User: The target is a bacterial type II toxin-antitoxin system HicB family antitoxin.

Target sequence: MVTDETALANDYRVDVVRSGTWWAITVPALDGVFSQAKRLDQVENSAREAISLMLNVDEGEIGALDVVVTPPPDVAGLLETLQASVTAADEAVRAAVDLRREAVEMLRAEGLPLRDVGALIGVSHQRVSQILSTPALEIH

Starting nanobody, numbered sequentially along the chain: QLQLVESGGGLVQAGGSLRLSCTASGSIYIMGWFRQGPGKEREFVAYIFWEGGITYYADSVKGRFTISRDNAKNTLYLQMNSLKSEDTAVYYCAAKGEEEGDKYVWGKGTRVTVSS

Computed backbone of the complex, before any changes:
């Protein structure tokens, strides 16, 4: 027998902002649901408890919580810059992986032995062999 | 035990103003106001987080009501301006203290009547 429990459970957005030394927790869809937590890892449990109390339901009857954290204003710009820098670094790493594969393929097509390919690109010949035998999406 | 006592309710003409007060007898971390109109469910009005002072308002009162507090008196205020007949209700102070978890403590209420 298939129960329709997902149709009865409601998912909620949970907004989290810094307020003094606490994280202030609000649930936009449910007026009057307010809570707080000291740490971000406590937020979901605190929100679920507050919703449970307001709706007078067991916590397990509440759907998924979409927790959206707004950083403290004085560091929000720095955090945006940090995330952009991390993304750029990840993209650069992916580009380097792609270029290394291309270099291995071209040098092998020139007839260079695996050891000479490794010497030119700065990796072991075992790593060159691994690159040649592994699909592109799995090489790091 | 945390106790809350409201005051400042009364009869006022539409377009008028009132200021509600709520004095707390203990440690609080968030406080606010709910109201219950005749034959209606209790509804959220305004809240303030104790630290940081971040405030939230129901859409129906934004721009007309202002929540504030006086730390020295352990007292919460609700300044209600541009009152409408639909603002007629018993206004309840509500608070959460750290020791109470997420359970609200409620005051006994103060009646506000807005005449046309």

Advisor: All structures and binding changes here are computed predictions, not experimental observations.

User: What does I30->Y/G52->I do to the binder?

Advisor: This variant is predicted to bind far worse. In the starting design, our reference, I30 rests against target F34 and G52 grazes target S19 and G20. The variant cannot be placed reliably, so contacts cannot show which replacement is responsible.

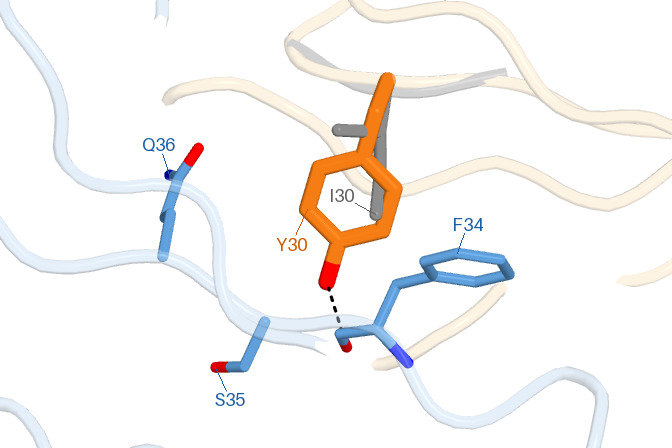
I30->Y near target F34, S35 and Q36, with the old side chain gray, the new one orange and target residues blue. Each close-up shows one of several predicted models, with close polar atoms joined by dashes; the description keeps to bonds found in a majority of the models.

User: And Y29->M?

Advisor: Predicted binding is about the same, so the reference stays. Methionine keeps tyrosine's contact with target Q36 and adds target W22, without a clear benefit.

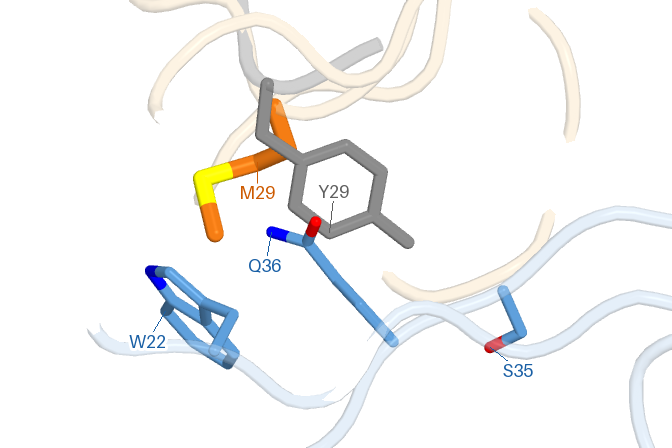
Y29->M beside target W22 and Q36.

User: What about D102->T?

Advisor: It is predicted to bind worse. Although near the like-charged target E49, D102 hydrogen-bonds to target S35 and lies against E49 and A50. Threonine loses that bond and only skims the target helix, while several hydrogen bonds elsewhere rearrange.

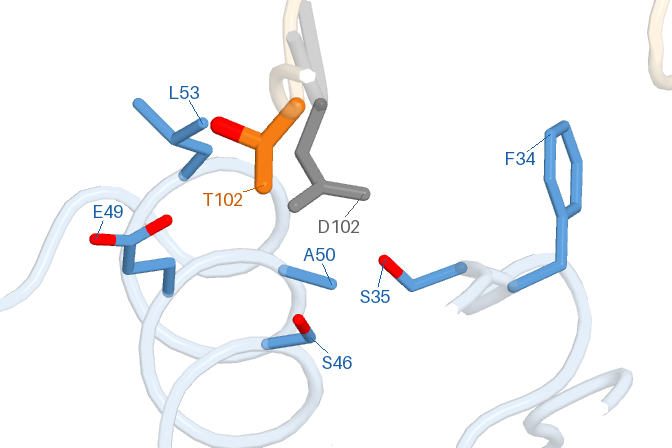
D102->T with target S35, S46, E49 and A50.

User: How does I30->N/F49->W fare?

Advisor: Worse binding is predicted. N30 trades packing against target F34 for a hydrogen bond to target Q36, while W49 covers target A24, T26 and F34 as phenylalanine does. The binder shifts, and its E51 loses hydrogen bonds to target S19 and T21, which may contribute.

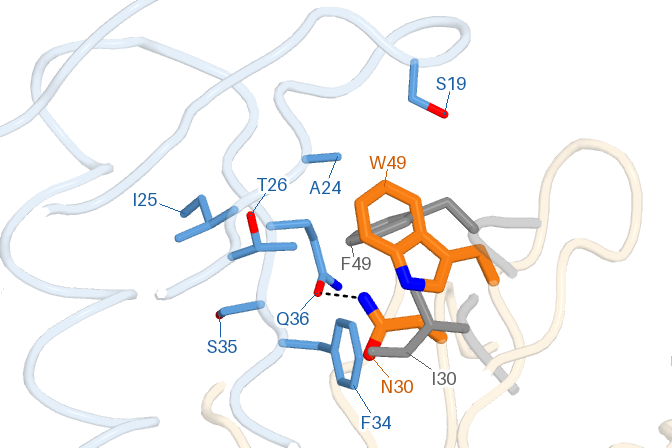
I30->N/F49->W among target A24, T26, F34 and Q36.

User: And F49->Y/E51->Q?

Advisor: The pair is predicted to bind far worse. In the reference, F49 lies on the target's strands and E51 hydrogen-bonds to target S19 and T21. The variant has no dependable placement, and the two effects cannot be separated.

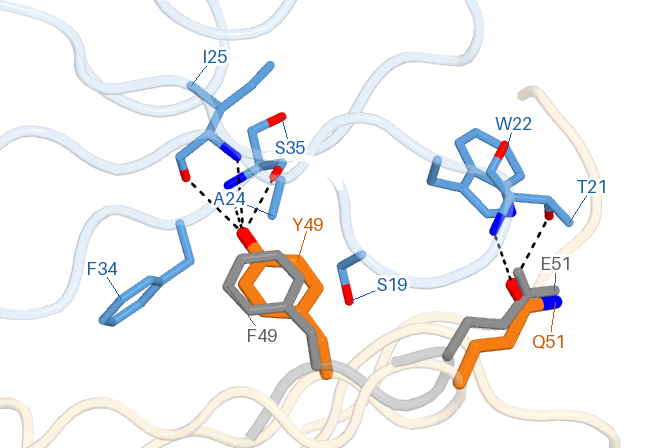
F49->Y/E51->Q near target S19, T21, A24 and F34.

User: What happens with E51->S?

Advisor: This variant is predicted to bind far worse, and its position on the target is uncertain. Serine is probably too short to reproduce glutamate's contacts with target G20, T21 and W22.

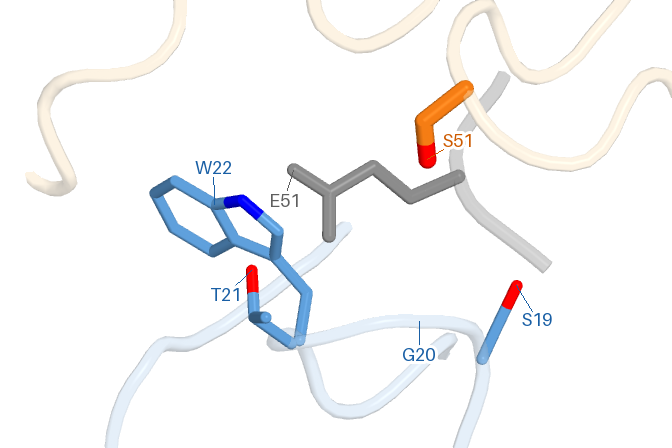
E51->S beside target S19, G20, T21 and W22.

User: What about I30->T/Y47->I?

Advisor: It is predicted to bind better and becomes the reference. Both positions still touch target F34, and threonine adds a hydrogen bond to target Q36. This comparison alone cannot credit either replacement.

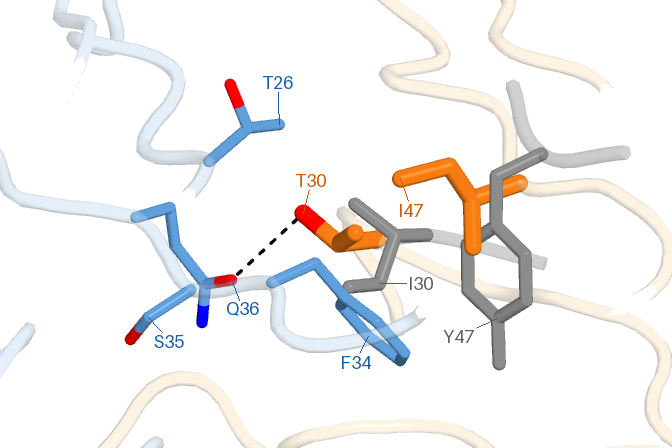
I30->T/Y47->I around target F34 and Q36.

User: From there, what does T30->Y do?

Advisor: Predicted binding hardly changes, so T30 stays. Tyrosine exchanges the hydrogen bond to target Q36 for one to the target F34 backbone and spreads across F34, S35 and Q36. Binder F49 loses contact with target T26, perhaps offsetting the wider coverage.

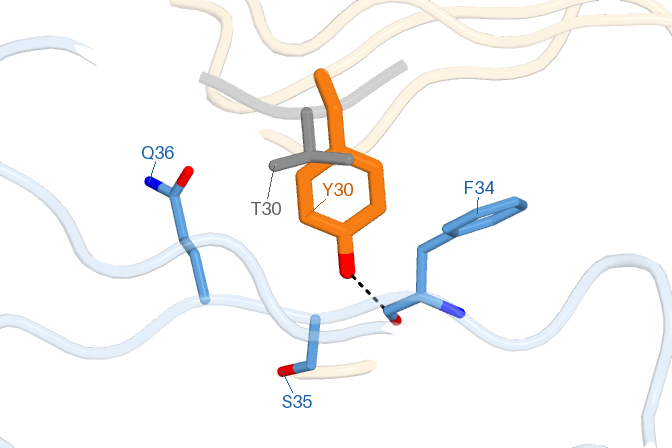
T30->Y against target F34, S35 and Q36.

User: And Y29->F/E51->N?

Advisor: Together they are predicted to bind worse. F29 keeps the reference's contact with target W22 and adds Q36. N51 touches only target G20, giving up glutamate's hydrogen bonds to T21 and packing against W22. That loss is a plausible cause, though not isolated here.

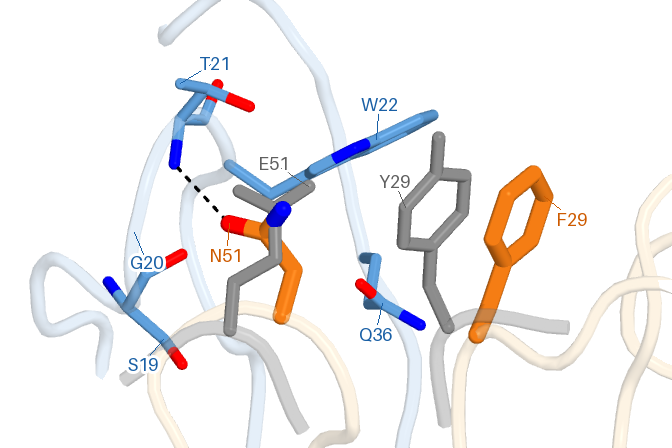
Y29->F/E51->N near target G20, T21, W22 and Q36.

User: How does G52->D fare?

Advisor: Far worse binding is predicted, with no reliable bound arrangement. G52 sits at the edge of target S19 and G20, where a charged side chain may not fit, or the binder's loop may need glycine's backbone flexibility.

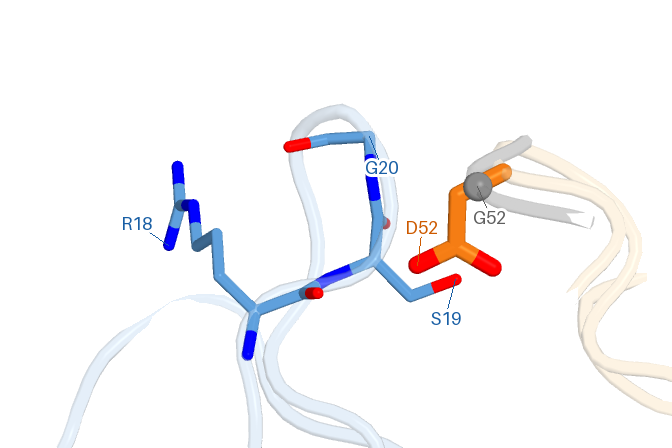
G52->D overlaid on the reference pose, beside target R18, S19 and G20.

User: What does Y29->M do in this reference?

Advisor: Here it is predicted to bind better, and it is carried forward. Tyrosine touches only target W22, whereas flexible methionine spans W22 and Q36. The same replacement is neutral in the starting design, so its value apparently depends on binder positions 30 and 47, singly or together.

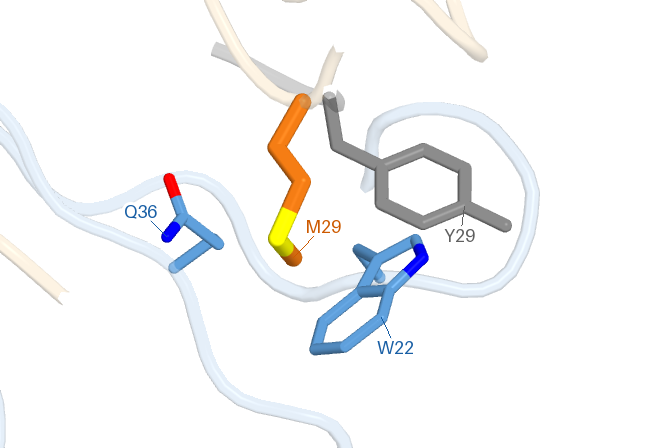
Y29->M with target W22 and Q36.

User: What about D102->Q?

Advisor: The variant is predicted to bind about equally well, and D102 remains. Glutamine preserves the hydrogen bond to target S35 and the packing against target E49 and A50. Removing the negative charge brings no evident gain, suggesting that repulsion from E49 costs little.

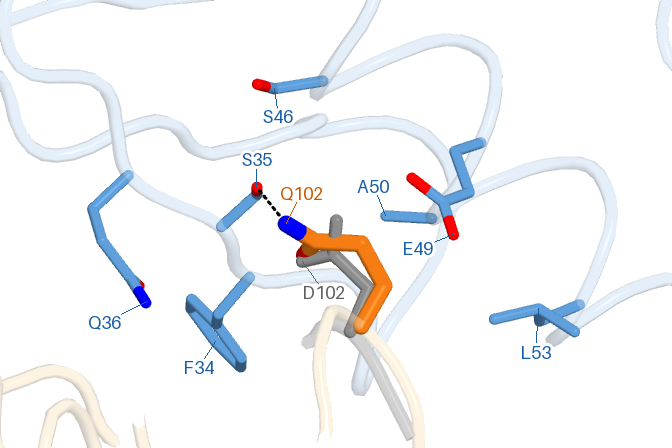
D102->Q near target S35, E49 and A50.

User: And D102->I?

Advisor: With isoleucine, the design is predicted to bind worse. It touches target E49 and L53, but its side chain cannot hydrogen-bond to target S35. That loss seems to outweigh a bond gained between binder T30 and target Q36.

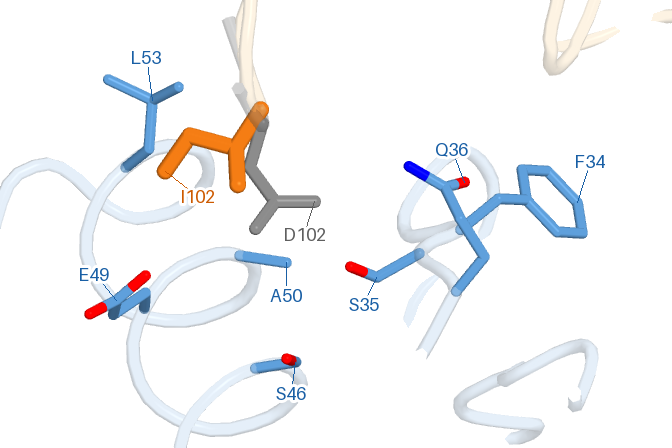
D102->I beside target S35, E49 and L53.

User: What happens with T30->I?

Advisor: Restoring isoleucine gives a variant predicted to bind better, which becomes the reference. With M29 present, T30 only brushes target Q36, whereas I30 lies against target F34, S35 and Q36. The larger hydrophobic side chain probably fills this space more fully.

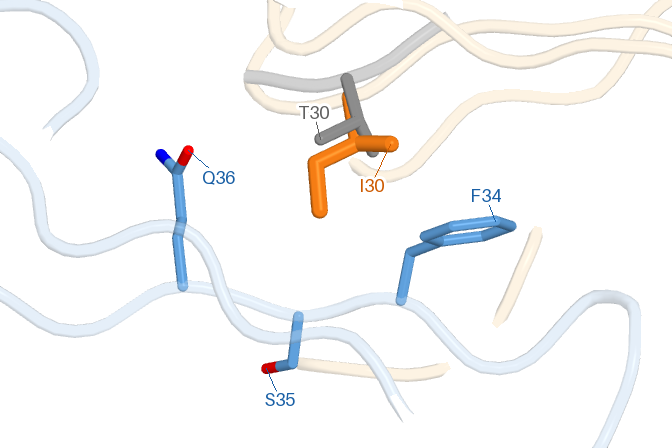
T30->I against target F34, S35 and Q36.

User: How about G52->M/D102->W?

Advisor: This pair is predicted to bind far worse and is not kept. In the reference, the G52 backbone hydrogen-bonds to target S19, and D102 to target S35. Either bulky replacement could disrupt these bonds, but there is no trustworthy structure to show it.

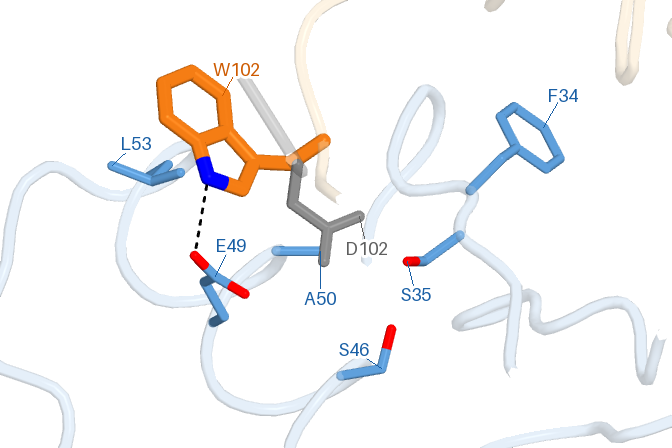
D102->W near target S35, E49, A50 and L53.

User: Which design comes out best, and what does this target want from a binder?

Advisor: The best carries Y29->M/Y47->I and is predicted to bind far better than the start.

Its sequence: QLQLVESGGGLVQAGGSLRLSCTASGSIMIMGWFRQGPGKEREFVAIIFWEGGITYYADSVKGRFTISRDNAKNTLYLQMNSLKSEDTAVYYCAAKGEEEGDKYVWGKGTRVTVSS

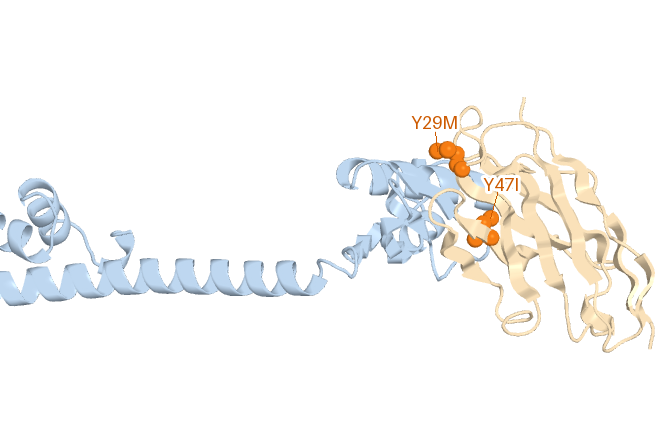
The whole complex, with the target pale blue, the binder pale orange and Y29->M/Y47->I as orange spheres.

The predictions favor hydrophobic and aromatic side chains around target F34, supplied by binder I30, F44, I47, F49 and Y56, with M29 reaching target W22 and Q36. Since Y29->M alone changes little, isoleucine at 47 appears important alongside it. The contacts do not explain why, as tyrosine there also touches target F34.

Around this core, the predictions favor keeping hydrogen bonds: glutamate at binder 51 for target T21 and W22, glycine at 52 for target S19, and aspartate or glutamine at 102 for target S35. Binder K96 and Y104 also bond to the target backbone, though neither is varied.

They disfavor shortening E51, adding a side chain at 52, and putting threonine or isoleucine at 102. Extra contacts alone do not ensure better predicted binding, and a replacement that is neutral in one design can help in another.